Q: How does an antibody grip a largely helical surface where leucines and valines lie among charged and polar side chains? It has to cover the greasy parts without stranding polar groups. The site is on bacterial D-aminoacyl-tRNA deacylase.

Target: MKIVVQRSLQSSVTVNNEVVGTIPKGMVLLVCMEKSDTDQSVQKAAEKILNLRIFSDSEGRMNENISKSGGEILAVSQFTLSWPGKKGNRPSFDNSMEPELANNFFEKFCNLLERSIVVKKGIFGENMQVTIGNDGPVTFFLEF

Starting antibody Fv: VH: EVQLVESGGGLVQPGGSLRLSCAASEFTISDYAMSWVRQAPGKGLEWVSVIAIAGQTKYADSVKGRFTISRDSSKNTLYLQMNSLRAEDTAVYYCARADQFDGMDYWGQGTLVTVSS VL: DIQMTQPPSPLFASVGDRVTITCRASQSILLLLAWYQQKPGKAPKLLIYKADNLQSGVPSRFSGSGSETEFTLTISSLQPDDFATYYCQQYLTLRSTFGQGTKVEIK

Modelled complex:
């Protein structure tokens, strides 16, 4: 399971010229489910995301998690992260989980996060325009 | 040590209103998901409503549009406003707390609501 | 909503028996299942959370197992204090759901 985490100011997802998800601040998550992923992968990922200390404390240090910062999560499925990029210039996504199962795993991941944080989502499988107000910038690539 | 105390139950006629309170001690209610769970006489547990840690609310379909969950952090108290009450709402109402990934670890002793003409 | 199904009540047992109670979810709930014990006139008491984690102060004869859609509560040697009704609950979603309960009665 691969996740790109971007610390965010205002960010949104647009599908067919309609905003389907928006957050005023927090994190944007670009989430890839892979063929080897399990329910344990999903649980570990959700716990890591909720406990990441990437928000500023009163002294300007990255010491606070998303709950303490009052942030929200914008989660977007991104199967293209499955391509390692080492050979050729045409991407292939052989390690990406089958779409129906990937949607089920993505929804379980979002449900876990929603227990603690407001979660907004894109629309799985649609063409999306994602506007990301990266705050910092601060970006992490995480694997589970 | 941790305590939840419900109050505000009683006898009410159909179409009436009641407001239940749940006073919490030894923890801050906004740090937890807080729920109302009811149990009709001789029946099982039925989840009614939740206010999540981040403040989002959800309701069982049977009460949506009639019941409103809220919390007051300054009084450390959870509320359930019940409007347009029906006979099927007759139950003991429990408040319960849950941590991020845990079950409902503390429950109140319940308050009885009876809806009868 | 995710439906939780428990076996029909009552379940008859004797002191010293190994008792198992199953709970089935209509779709995967990962490990986010809790078990509660309730005695008449009392509030429910949490026994097990995250499918297999024993709540503090609960006797070690209680254990939980399972994942995804199938879960089991086990009482290794039934004691007199264990005659009660047992509920499972999924809490993966904020709209959580309980099973209908399984009453353990003396044989």
């Amino acid at each position: 399971m691969k996740i790109v985490v971007q610390r965010s100011l205002q960010s949104s997802v647009t599908v067919n010229n309609e905003v389907v998800g928006t957050i005023p601040k927090g994190m944007v998550l670009l989430v890839c489910m892979e063929k080897s992923d399990t329910d344990q992968s999903v649980q570990k990922a959700a716990e890591k995301i909720l406990n990441l200390r990437i928000f500023s404390d009163s002294e300007g240090r990255m010491n606070e998690n998303i709950s303490k910062s009052g942030g929200e999560i914008l989660a977007v499925s991104q199967f293209t992260l499955s391509w390692p990029g080492k050979k050729g210039n045409r991407p292939s996504f052989d390690n990406s989980m089958e779409p129906e199962l990937a949607n089920n795993f993505f929804e379980k991941f979002c449900n876990l996060l929603e227990r603690s944080i407001v979660v907004k989502k894109g629309i799985f499988g649609e063409n999306m325009q994602v506007t990301i107000g990266n705050d910092g910038p601060v970006t992490f690539f995480l694997e589970f | 040590e941790v305590q939840l105390v419900e109050s505000g139950g009683g006898l009410v006629q159909p179409g009436g209103s009641l407001r239940l309170s749940c006073a919490a001690s030894e923890f801050t209610i906004s740090d937890y998901a807080m729920s109302w769970v009811r149990q009709a006489p001789g029946k099982g547990l039925e989840w009614v409503s939740v206010i999540a840690i981040a403040g989002q609310t959800k309701y069982a379909d049977s009460v949506k549009g009639r019941f409103t969950i809220s919390r007051d952090s300054s009084k450390n108290t959870l509320y359930l406003q019940m409007n347009s009450l029906r006979a099927e709402d007759t139950a003991v109402y429990y408040c319960a707390r849950a941590d991020q990934f845990d079950g409902m670890d503390y429950w109140g002793q319940g308050t009885l609501v009876t809806v009868s003409s | 909503d995710i439906q939780m199904t428990q076996p029909p009540s009552p379940l008859f047992a004797s002191v010293g028996d190994r008792v198992t109670i199953t709970c089935r979810a209509s779709q995967s709930i990962l490990l986010l299942l809790a078990w509660y014990q309730q005695k008449p006139g009392k509030a429910p008491k949490l026994l097990i959370y995250k499918a297999d984690n024993l709540q503090s102060g609960v006797p070690s004869r209680f254990s939980g197992s399972g994942s995804e859609t199938e879960f089991t509560l086990t009482i290794s040697s039934l004691q007199p204090d264990d005659f009660a009704t047992y509920y499972c609950q999924q809490y993966l979603t904020l709209r959580s759901t309980f099973g209908q309960g399984t009453k353990v009665e003396i044989k």

A: That depends on the individual side chains, numbered here sequentially along each chain. All structures and binding outcomes are computed, not measured. Each trial is compared with the best design so far, called the reference.

Q: Heavy-chain Gln100 hydrogen-bonds to target Ser116 and, through its backbone, to target Arg115. How does Q100I affect binding strength?

A: Predicted strength falls sharply. Isoleucine keeps the backbone bond and still touches Ser116, but cannot hydrogen-bond to it, and heavy-chain Ala54 leaves target Ile117. The position seems to need a polar side chain.

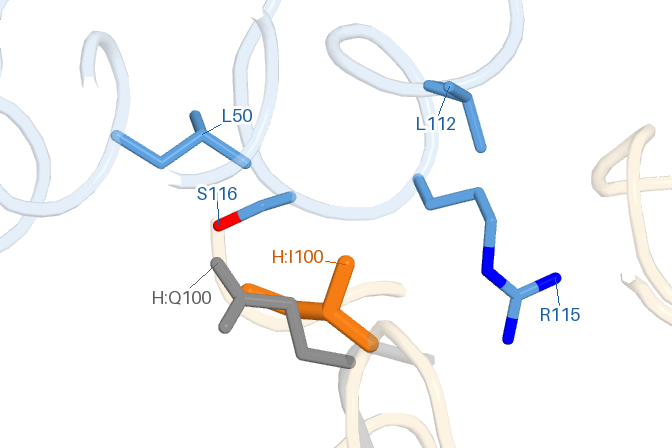
Heavy-chain Q100I, with the old side chain gray, the new one orange, and target Leu50, Leu112, Arg115 and Ser116 blue. In every panel, a dashed line is a polar contact in that particular model; the text counts only contacts that most of the models share.

Q: Heavy-chain Ala54 touches target Ile117, light-chain Leu92 lies against target Asn111 and Leu112, and light-chain Thr93 grazes target Asn111 and Arg115. Does heavy-chain A54W with light-chain L92N/T93S make a better binder?

A: No, a poorer one is predicted. Trp54 covers target Ser116 and Ile117, Asn92 trades its packing for a backbone bond to Arg115, and Ser93 only brushes that arginine. The binder shifts and its hydrogen bonds rearrange, so no single replacement can be blamed.

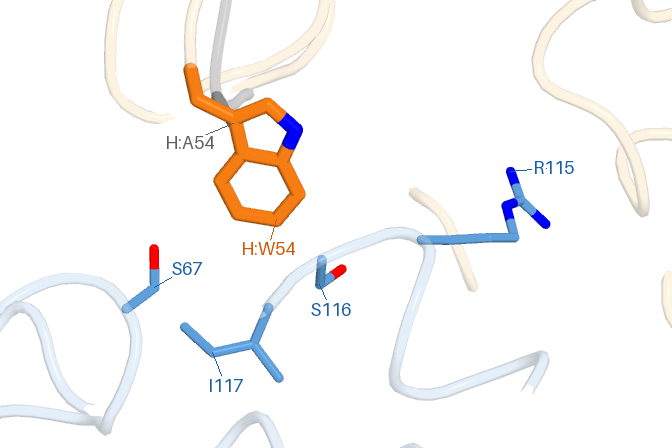
Heavy-chain A54W near target Ser67, Arg115, Ser116 and Ile117, with the old binder overlaid on the new pose.

Q: Light-chain Tyr91 rests against target Arg115 and bonds to it through the backbone. What is Y91D likely to do to binding?

A: It is expected to diminish it. Aspartate keeps the backbone bond and adds a salt bridge, but the ring's packing goes, as does heavy-chain Asp99's bond to Arg115. Covering this arginine may matter more than pairing its charge.

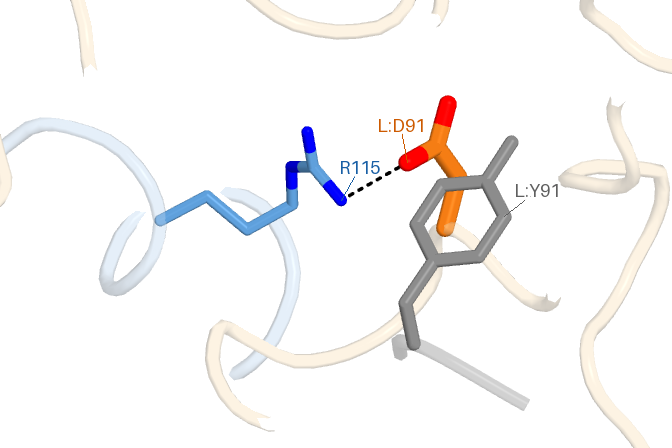
Light-chain Y91D beside target Arg115.

Q: Heavy-chain Ala33 has no consistent contact with the target. Does A33L sacrifice binding strength?

A: No, predicted strength improves, and A33L enters the reference. Leucine reaches target Arg115, probably filling space that alanine leaves open. Heavy-chain Asp102 also gains a backbone bond to that arginine, and heavy-chain Ile53 settles against target Ser116.

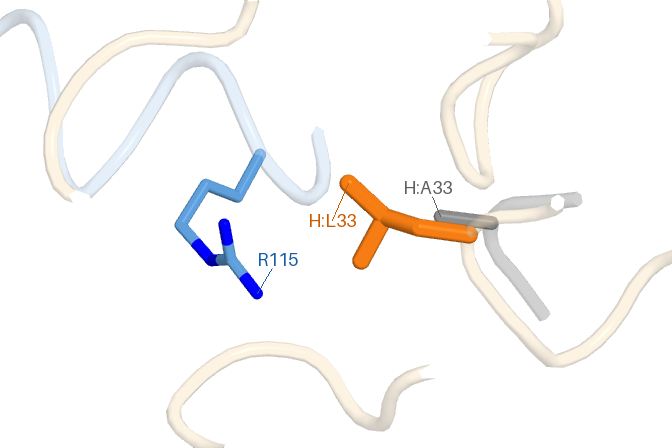
Heavy-chain A33L beside target Arg115.

Q: Heavy-chain Gln56 hydrogen-bonds to the backbone of target Glu114 and Ile117 and touches target Val118. Would you expect Q56K to loosen the hold?

A: Yes, the modelled hold loosens. Lysine lies against Glu114 and forms a salt bridge, but gives up the backbone bonds and Val118. An amide both donates and accepts hydrogen bonds, which probably suits this stretch of backbone better.

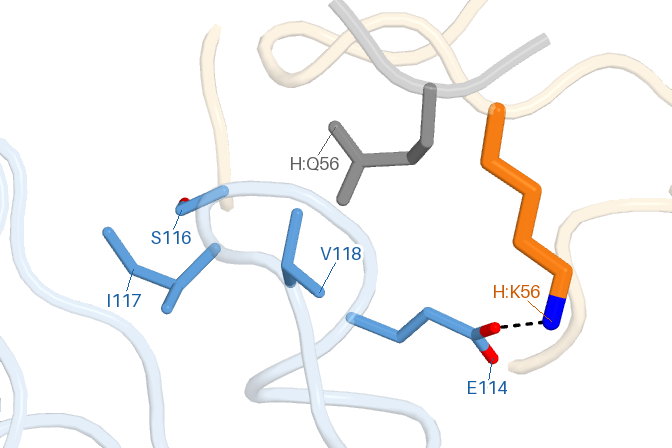
Heavy-chain Q56K with target Glu114, Ser116, Ile117 and Val118.

Q: Light-chain Leu32 contacts target Leu112. What is the expected outcome of L32M relative to the reference?

A: Predicted binding improves, and L32M is carried forward. Methionine keeps Leu112 and also reaches target Arg115. Its flexible, unbranched chain may fit this space more easily.

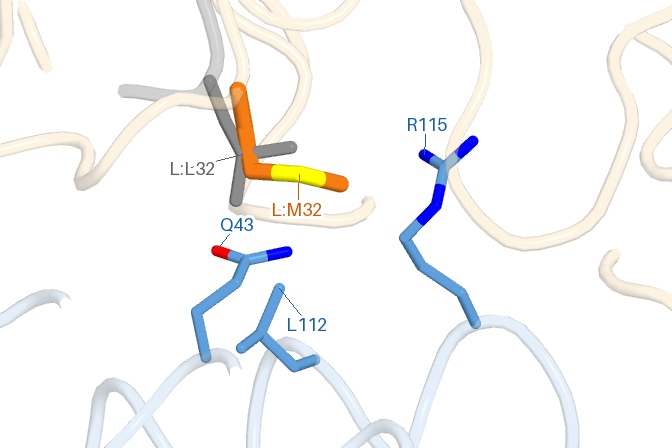
Light-chain L32M with target Gln43, Leu112 and Arg115.

Q: Light-chain Leu94 sits against target Glu114 and Arg115. What impact does L94I have?

A: Computed binding strength decreases. Isoleucine retains only Arg115, and heavy-chain Ile53 loses its backbone bond to that residue. Branching nearer the backbone may disturb the fit around the arginine.

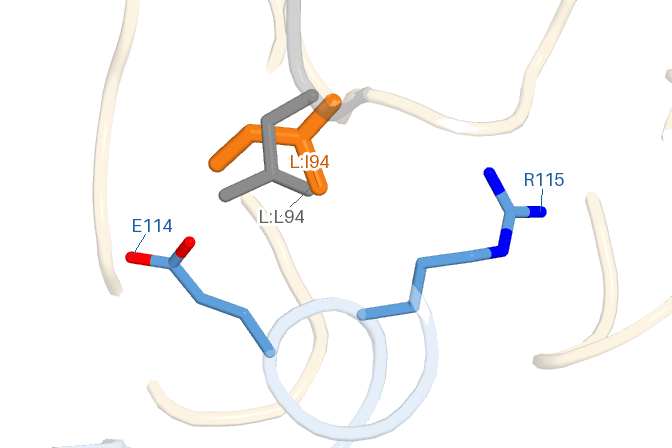
Light-chain L94I with target Glu114 and Arg115.

Q: Heavy-chain Met104 makes no lasting contact with the target. Is the M104F version a better binder?

A: No, they are predicted to be on par, so the reference stands. Phenylalanine also stays off the target. Heavy-chain Gln100 lets go of target Ser116, and light-chain Met32 of target Arg115, suggesting that neither contact is essential.

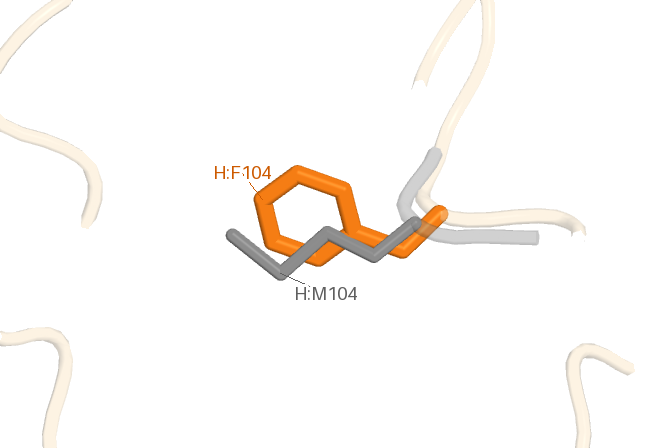
Heavy-chain M104F, with no target residue close enough to draw.

Q: Heavy-chain Ile53 leans on target Ser116 and bonds backbone to backbone with target Arg115. What is I53V likely to do?

A: It greatly diminishes predicted binding. Valine only skims target Ser67, Arg115 and Ser116, and heavy-chain Ala54 loses target Ile117. Isoleucine's extra carbon may seat the loop where its backbone can bond.

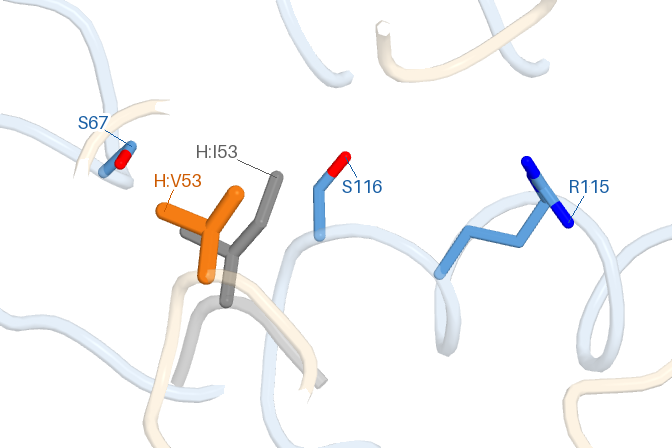
Heavy-chain I53V with target Ser67, Arg115 and Ser116.

Q: In the reference, heavy-chain Phe101 meets target Glu47 and Leu50. Does F101L sacrifice strength?

A: No, predicted strength is preserved, and the reference stays. Leucine touches target Glu47 and Leu112, while heavy-chain Gln100 switches its hydrogen bond from target Ser116 to Asn51. An aromatic ring appears unnecessary here.

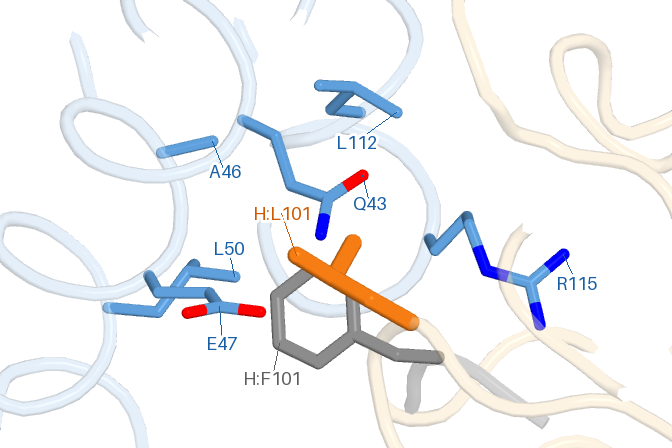
Heavy-chain F101L with target Glu47, Leu50, Leu112 and their neighbours.

Q: Light-chain Leu30 nestles against target Asp39, Lys108 and Leu112. Would L30Y loosen the hold?

A: Yes, the predicted hold is far looser. Tyrosine touches the same residues, while light-chain Met32 loses target Arg115. These contacts do not explain so large a drop, though the bulkier ring may fit poorly.

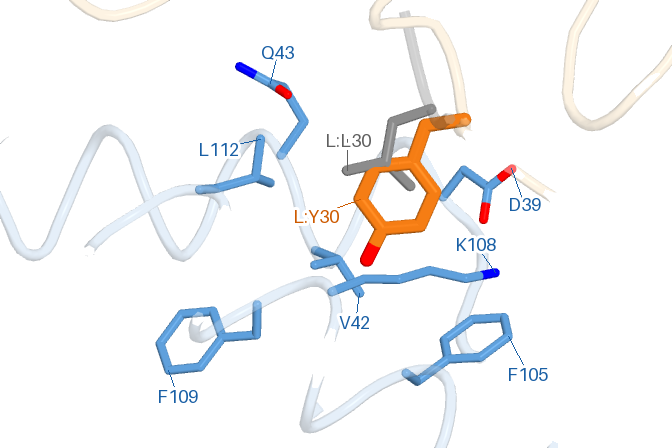
Light-chain L30Y with target Asp39, Lys108, Leu112 and their neighbours.

Q: Heavy-chain Phe101 still meets target Glu47 and Leu50, while heavy-chain Met104 and light-chain Asn53 have no steady target partner. What is expected of heavy-chain F101L/M104F with light-chain N53T?

A: Predicted binding improves, and all three enter the reference. Leu101 touches target Glu47 and Leu112, while Phe104 and Thr53 stay off the target. Heavy-chain Ala52 now meets target Arg115, heavy-chain Ala54 bonds backbone to backbone with target Ser116, and heavy-chain Gln100 moves to target Asn51. The loops may settle differently, but the credit belongs to the set: each heavy-chain replacement is neutral alone, and N53T is untested alone.

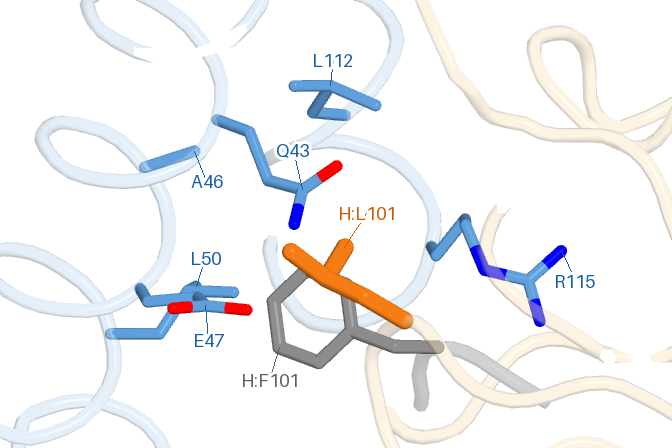
Heavy-chain F101L, one of this trial's replacements, near target Glu47, Leu50, Leu112 and Arg115.

Q: With heavy-chain Leu101 against target Glu47 and Leu112, how does L101I affect strength?

A: Predicted strength is about the same, so leucine stays. Isoleucine keeps both partners, suggesting that this position accepts several hydrophobic shapes.

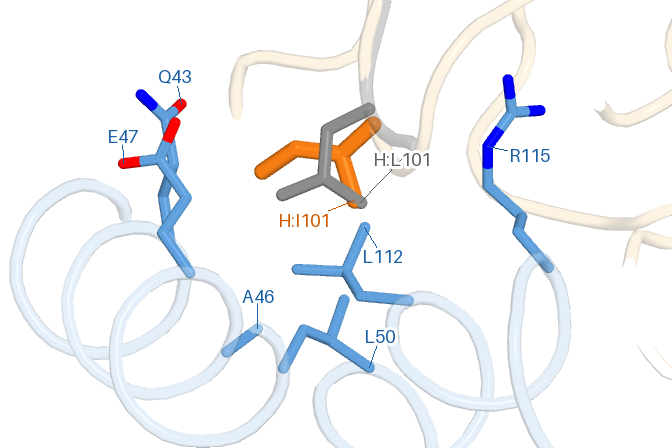
Heavy-chain L101I near target Glu47, Leu50 and Leu112.

Q: Light-chain Lys50 touches target Gln43 and forms a salt bridge with target Glu47. Is the K50Y version better?

A: No, it is predicted to be poorer. Tyrosine keeps Gln43 and hydrogen-bonds to Glu47, but a neutral hydroxyl probably cannot make up for the lost charge pair.

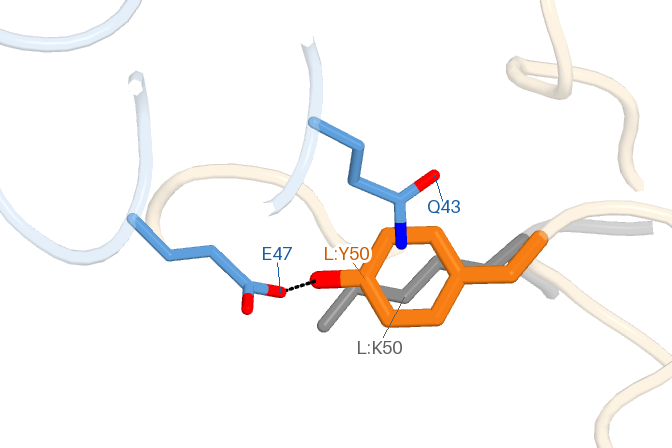
Light-chain K50Y with target Gln43 and Glu47.

Q: Which design is best overall?

A: The one with heavy-chain A33L/F101L/M104F and light-chain L32M/N53T. It is predicted to bind far better than the start, and its interface is modelled with confidence.

Final design: VH: EVQLVESGGGLVQPGGSLRLSCAASEFTISDYLMSWVRQAPGKGLEWVSVIAIAGQTKYADSVKGRFTISRDSSKNTLYLQMNSLRAEDTAVYYCARADQLDGFDYWGQGTLVTVSS VL: DIQMTQPPSPLFASVGDRVTITCRASQSILLMLAWYQQKPGKAPKLLIYKADTLQSGVPSRFSGSGSETEFTLTISSLQPDDFATYYCQQYLTLRSTFGQGTKVEIK

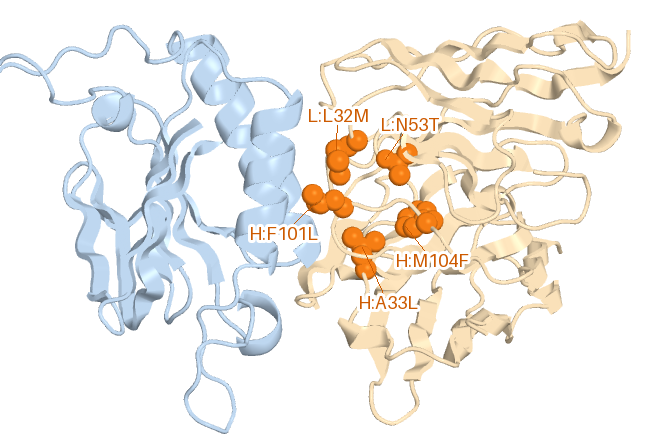
The final complex, with the target pale blue, the binder pale orange, and side chains that differ from the start as orange spheres.

Q: What does this target want from a binder?

A: The predictions favor enclosing target Arg115 with heavy-chain Leu33 and light-chain Tyr91 and Leu94, while the binder's backbone supplies hydrogen bonds. Nearby, they favor isoleucine at heavy-chain 53 and glutamine's amide at heavy-chain 56 and 100. The patch around target Lys108 and Leu112 suits hydrophobic side chains: light-chain Leu30, Met32 and Leu92, with more freedom of shape at heavy-chain 101. Light-chain Lys50 gives target Glu47 a positive partner.

They disfavor trading packing or bonds to the target's backbone for a new salt bridge, removing the charge at light-chain 50, and putting isoleucine at heavy-chain 100 or tyrosine at light-chain 30. Even small changes of shape are costly at heavy-chain 53 and light-chain 94.